# Fitting a minibinder to a hemerythrin-like protein

A surface that mixes charged and greasy groups poses an awkward chemical problem. A binder has to cover the nonpolar parts without stripping water from charges that it cannot pair. The target here, a hemerythrin-like domain-containing protein from Pseudomonadota, offered such a site: a mostly helical patch where phenylalanine, leucine and alanine lay among arginines and acidic residues.

Target sequence: MSAETIVWDAARSALGVPEMDVTHREFVTQVAELIASDAAAFPARFSALVEHTRAHFAAEDANMQATHFPARSEHNSEHRRVLEEMGAFQRALQSGRSGLARTYVRDGIPAWFRQHLATMDSALAAHLKKQGAGVD

Starting minibinder, 71 residues long: NNPYRVFFILIELALEDSEGKKPLADLMTRIEENPGAKSYVVELLLSGLPDELLEKADAKAEAEFARVQAQ

This is the structural model for those sequences.
Amino acid sequence: MSAETIVWDAARSALGVPEMDVTHREFVTQVAELIASDAAAFPARFSALVEHTRAHFAAEDANMQATHFPARSEHNSEHRRVLEEMGAFQRALQSGRSGLARTYVRDGIPAWFRQHLATMDSALAAHLKKQGAGVD
Amino acid sequence: NNPYRVFFILIELALEDSEGKKPLADLMTRIEENPGAKSYVVELLLSGLPDELLEKADAKAEAEFARVQAQ
């Protein structure tokens, strides 16, 4: 059993768009730290993850808008769904339901991220690479 | 290792409380056809279930989390 089962693996997770890869690595790191945190640290770290995720999705939306990504509406719909889901667990945690929130973070978020990365983020990354980085 | 563990905890308790009322069972069928719908149902159950059921769900989730962490 690897001691680092939830760790950034560039060979499997990197999409080749630096700003996406950096932000995705930060996300993976925060999720891993959150799963490993004790009960006292968990609420503040969960809130930090939510805010990081909100900022990450906003930055991706700006890129989708600027490059006229054809699937922007579908991608944003999934981002909104996840943020609303996180918010529901954040509220449950504030009501003292830490077991539900901790299980969601351990079982749900990593599975969602792997699927989202492999499907929607891969499509966005391919689109951004096709648009090319401006040399100018 | 089940990405839908919280969903199943909540839905099973909701179904027990409703004694399998048809509208909830119909919702389950539609959810199984659309994986994204599970998160929406989780949001509804978290906001709508009685506190007593949510406390039972939370205790069940905590026990599962603690069991895995002890491995």

All structures and effects on binding below were computational predictions, and none was measured.

In the starting model, binder helices 1 and 3 met around target F89, with helix 3 also running along target R81 to A88. Binder helix 4 followed the target from R97 to R106. Each variant was made from the running best and compared with it.

## L10->A and F65->H

Together, L10->A in helix 1 and F65->H in helix 4 were predicted to be strongly deleterious. Binder F65 had rested against target R102 and R106, while binder L10 had made no consistent target contact. The variant could not be placed reliably. Histidine may have been too polar to lie along the arginine stems, or alanine may have loosened the binder's own packing, but the effects could not be separated.

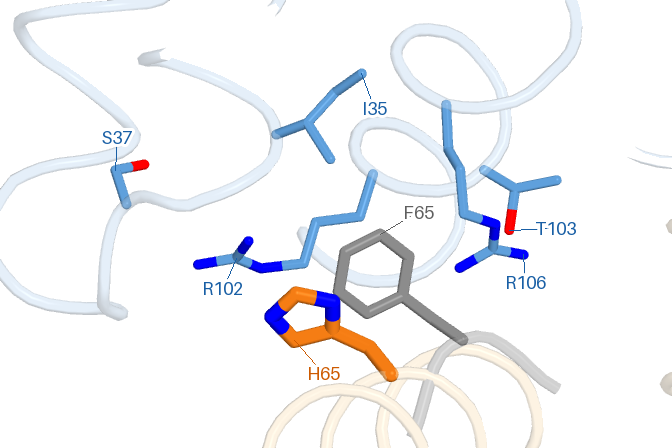
Binder F65->H near target R102, T103 and R106, with the old side chain in gray, the new one in orange and target residues in blue. Here and below, any dashes link polar atoms that lie close in one sampled model; the text counts only contacts that most of the models share.

## E43->R

With E43->R in helix 3, predicted affinity fell. Binder E43 had touched target E84, E85 and A88 and hydrogen-bonded to the backbone of E85, despite sharing a negative charge with nearby E84. Arginine replaced that repulsion with a salt bridge. However, the backbone bond disappeared, as did one between binder D58 and target S98, and those losses may have outweighed the new charge pair.

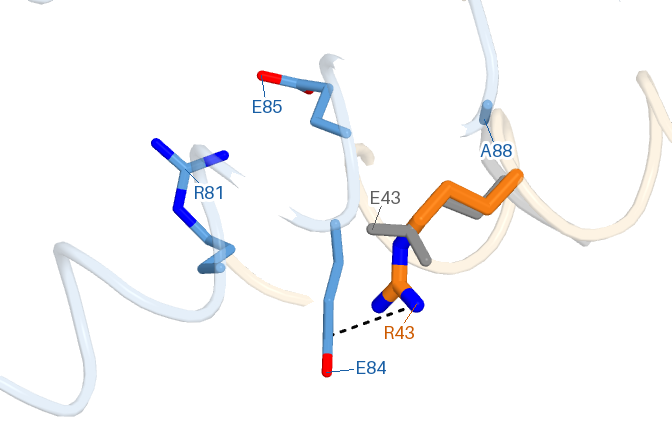
Binder E43->R beside target R81, E84, E85 and A88.

## S39->D

The helix 3 substitution S39->D was predicted to be beneficial and became part of the running best. Serine had hydrogen-bonded to target R81, whereas aspartate simply lay against it, without a salt bridge. Next door, binder Y40 gained contact with target R81 and E84, although binder A61 and F65 lost their backbone hydrogen bonds to the target. The benefit may have come from the tyrosine's packing, or from placing a negative charge near an arginine.

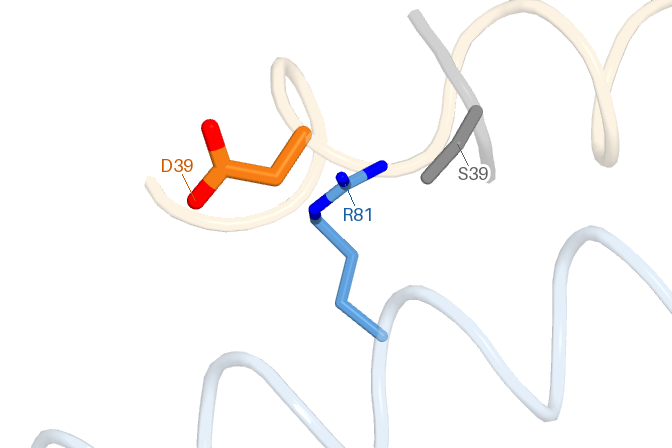
Binder S39->D beside target R81, with the old binder laid onto the new pose.

## E55->Q and D58->S

Pairing E55->Q with D58->S in helix 4 ranked far worse. Binder E55 had only grazed target R97, but binder D58 had hydrogen-bonded to the backbone of target S98, G99 and L100. Serine kept only the bond to G99, glutamine found no lasting partner, and the binder shifted. A carboxylate can accept bonds from several backbone amides at once, so losing D58 seemed the likelier cause, though it was not isolated here.

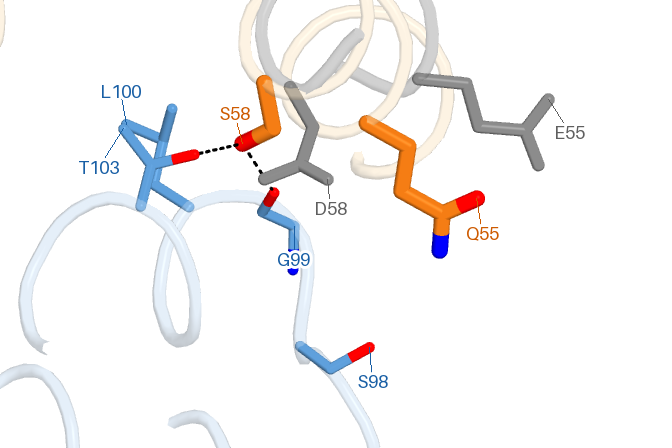
Binder D58->S and E55->Q with target S98, G99, L100 and T103, the old binder superimposed on the new pose.

## E62->Q

The variant with E62->Q in helix 4 came out behind in the prediction. Binder E62 had formed a salt bridge with target R102 and a hydrogen bond to the backbone of target G99. Glutamine, similar in shape but uncharged, kept neither and merely brushed target G96, S98 and G99 as the binder moved. The charge probably helped to position this helix.

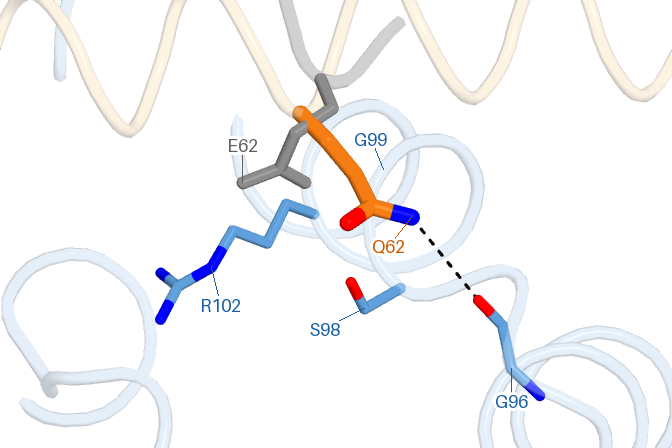
Binder E62->Q near target G96, S98, G99 and R102.

## N1->R and Q69->F

Changing both ends of the binder, with N1->R and Q69->F, was predicted to be very harmful. Both original residues had been marginal to the interface. Afterwards, binder R1 lay against target Q115 and binder F69 against target R102, but the binder had moved, separating its P3, R5 and V6 from target A111, T103 and F89, respectively. The new contacts apparently did not repay those losses, and neither substitution could be singled out.

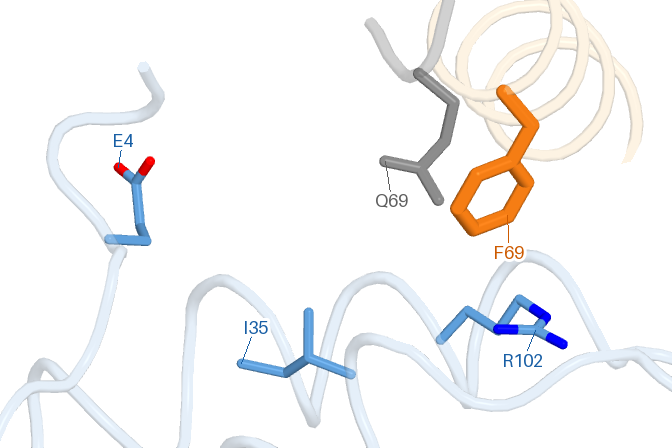
Binder Q69->F with target E4, I35 and R102.

## E43->W

Predicted affinity fell sharply with E43->W. In the running best, binder E43 sat against target E84 and A88. With tryptophan there, no dependable binding arrangement emerged. The large, rigid ring may have needed more room than the facing helices allowed.

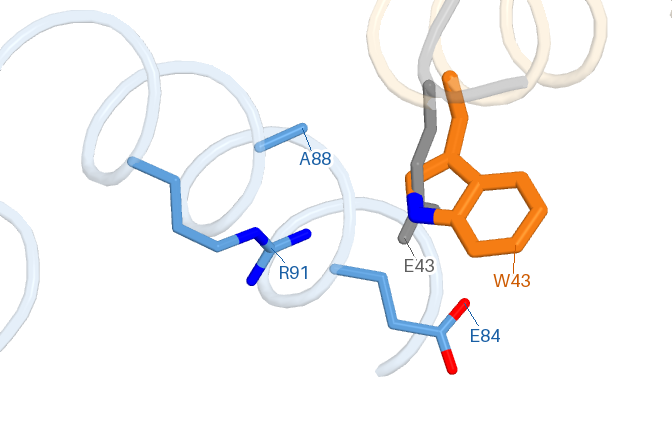
Binder E43->W near target E84, A88 and R91.

## E43->R in the S39->D background

Applied to the design carrying D39, E43->R ranked far worse. The glutamate had contacted target E84 and A88, but this time the arginine variant's placement was too uncertain to assign contacts. Alongside the tryptophan result, this suggested that bulk was unwelcome here, even with a charge opposite to that of the target's glutamates.

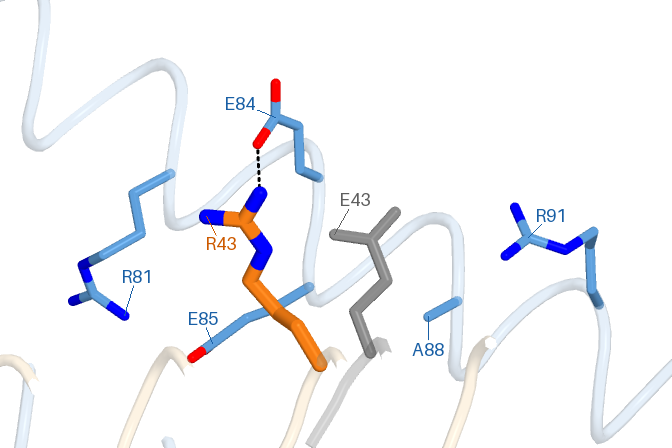
Binder E43->R among target R81, E84, E85, A88 and R91.

## V68->A

Near the end of helix 4, V68->A was predicted to be neutral and was not kept. Valine and alanine both just skimmed target R106, so the shorter side chain probably had little to lose. A new hydrogen bond from binder N1 to target D107 brought no evident net gain.

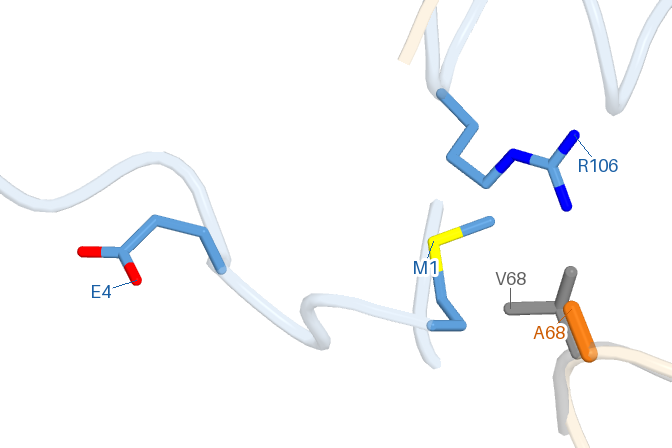
Binder V68->A with target M1, E4 and R106.

## I9->R and D39->Q

The combination of I9->R in helix 1 and D39->Q in helix 3 came out far behind in the prediction. Neither residue at binder position 9 engaged the target consistently, while glutamine at 39 reached target R80 as well as R81. The binder shifted, and its P3, R5 and Y40 each lost contacts. Arginine may have disturbed the binder's own hydrophobic packing, or the aspartate may have been missed.

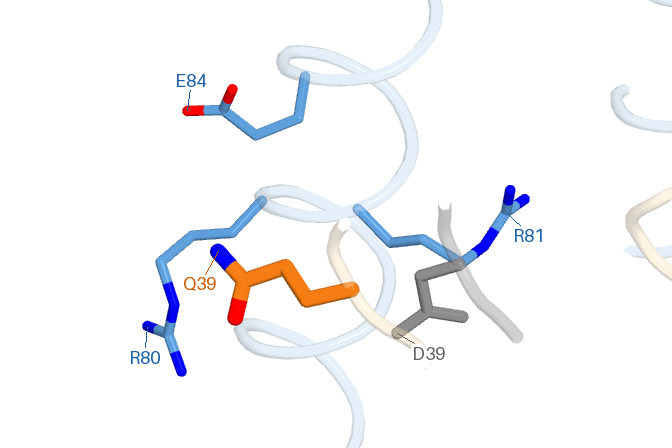
Binder D39->Q near target R80, R81 and E84, with the old binder overlaid on the new pose.

## Y40->R

In helix 3, Y40->R was predicted to be strongly deleterious. Tyrosine had leaned on target R81 and E84, whereas arginine hardly reached E84 and the binder settled differently. An aromatic ring can cover the carbon stems of oppositely charged residues without repelling either. Arginine probably lost that advantage beside the positive target R81.

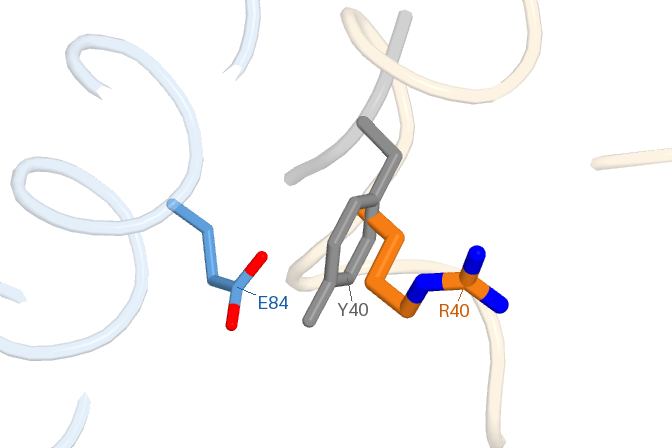
Binder Y40->R beside target E84, with the old binder laid onto the new pose.

## D58->W

The helix 4 substitution D58->W ranked far worse. Aspartate had nestled against target R97, G99 and L100 while bonding to the backbone there, and the tryptophan variant yielded no trustworthy model of the complex. Much larger and lacking a carboxylate, tryptophan presumably could reproduce neither the fit nor the bonds, which agreed with the earlier serine-containing variant.

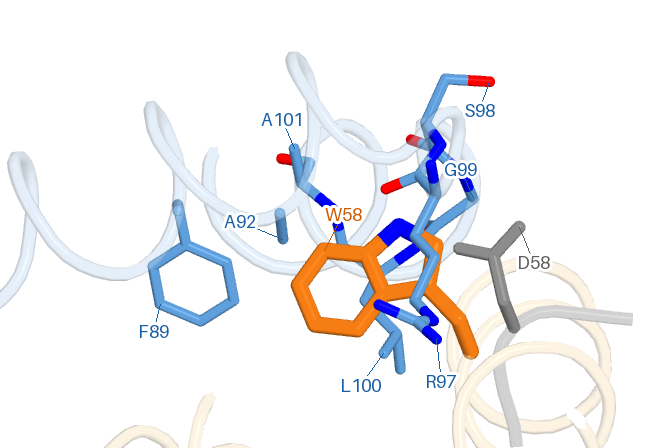
Binder D58->W near target F89 and R97 through A101, with the variant laid onto the earlier design's pose.

## P3->H

In the loop before helix 1, P3->H was predicted to be harmful. Proline had rested on target A111, but histidine met target R81 instead, in a changed binding arrangement. Compact, nonpolar proline may have suited the alanine better, and its rigidity may have steadied the start of the helix.

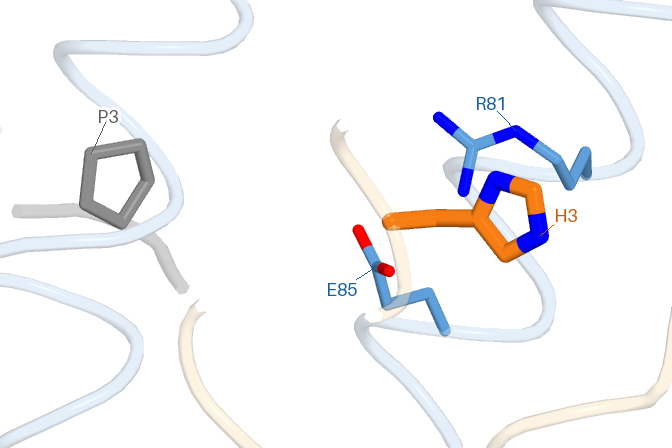
Binder P3->H with target R81 and E85, the old binder superimposed on the new pose.

## V42->T and E43->V

Predicted affinity rose with V42->T and E43->V in helix 3, and this variant became the running best. Threonine preserved the contact with target F89 made by the similarly shaped valine. At binder position 43, valine touched target E85 and A88, where glutamate had touched E84 and A88. A small nonpolar group plausibly suited the alanine and removed an acid from an acidic neighborhood, but neither substitution was tested alone.

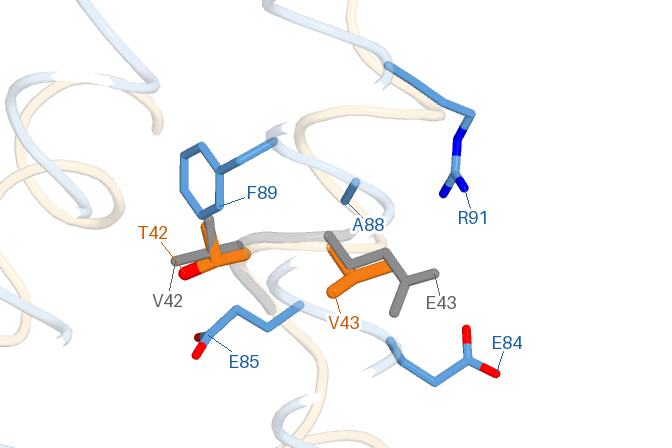
Binder V42->T and E43->V facing target E84, E85, A88 and F89.

## R5->H and E64->I

Combining R5->H in helix 1 with E64->I in helix 4 was predicted to be very harmful. Binder R5 had lain against target T103, while histidine contacted target D107 instead. Isoleucine lost the glutamate's faint contact with target R106, and binder P3 left target A111. Poorer seating of the binder's N-terminal end may have outweighed a new salt bridge from binder E55 to target R97, though either substitution could have been responsible.

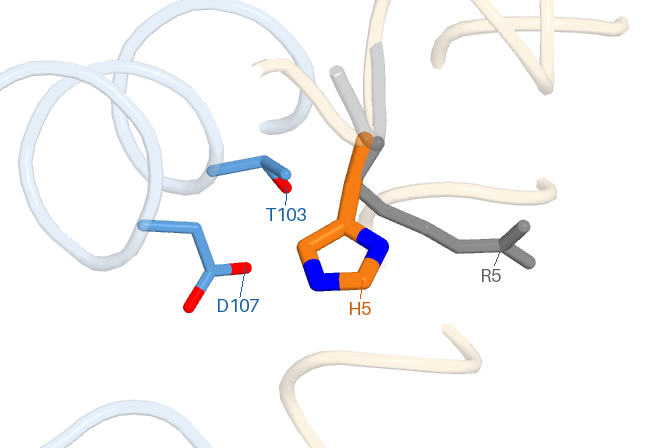
Binder R5->H near target T103 and D107.

## S47->E

The helix 3 variant S47->E ranked about level with the running best and was not carried forward. Serine had no regular target partner, whereas glutamate formed a salt bridge with target R91. Such pairs compete with water and restrict flexible side chains, which may explain why this one added no clear benefit.

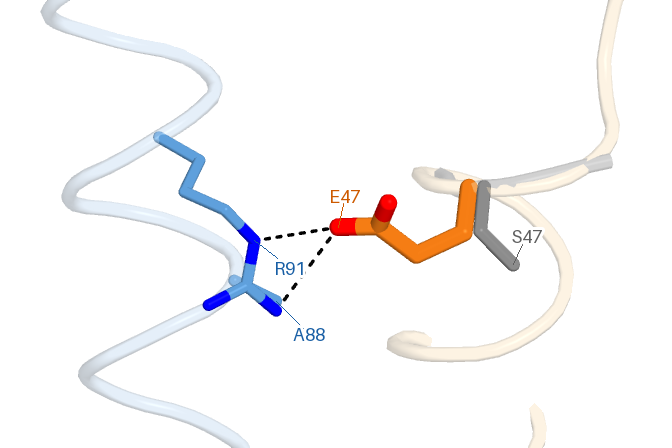
Binder S47->E beside target A88 and R91.

## D39->P

With D39->P in helix 3, the variant came out behind in the prediction. Aspartate only lightly touched target R81 in the running best. Proline made fuller contact with it, but binder Y40 lost its hold on target E84. As with serine at this position, the weaker prediction may have reflected a less well-placed tyrosine or the absence of the negative charge.

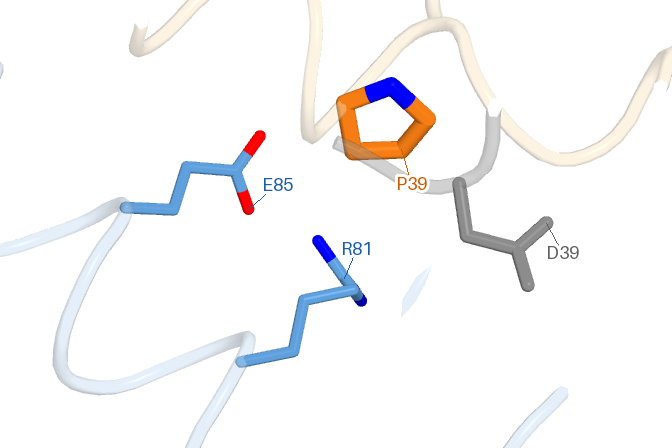
Binder D39->P near target R81 and E85, with the old binder overlaid on the new pose.

## S39->D, V42->T and E43->V together

The overall best design carried these three substitutions, all in helix 3. It ranked far better than the start, and its interface was predicted with confidence.

Final sequence: NNPYRVFFILIELALEDSEGKKPLADLMTRIEENPGAKDYVTVLLLSGLPDELLEKADAKAEAEFARVQAQ

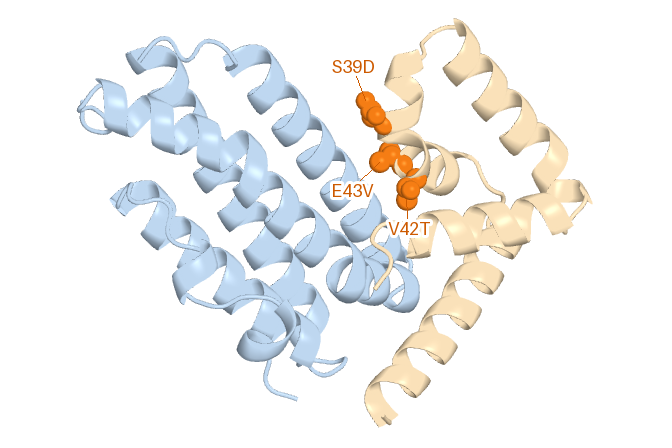
The final complex, with the target in pale blue, the binder in pale orange and side chains that differ from the start as orange spheres.

## What this target wanted from a binder

On helix 4, the predictions favored acids that could bond to the target's backbone: binder D58 against target S98, G99 and L100, and binder E62 at G99. Around them, binder D51 paired with target R97, and binder F65 covered target R102 and R106, although neither was tested alone.

On helix 3, they favored aspartate at 39, an aromatic Y40 across target R81 and E84, and the compact pair T42 and V43, which joined binder L46 over target A88 and F89. Near the N-terminus, binder P3, R5 and V6 rested on target A111, T103 and F89, respectively, contacts that often vanished in poorer variants.

The predictions argued against bulky residues at binder positions 43 and 58, removing the charge at 62, arginine at 40 and histidine at 3. They also gave little reason to chase extra salt bridges, since the designs that advanced kept the backbone bonds of D58 and adjusted the local fit with small side chains.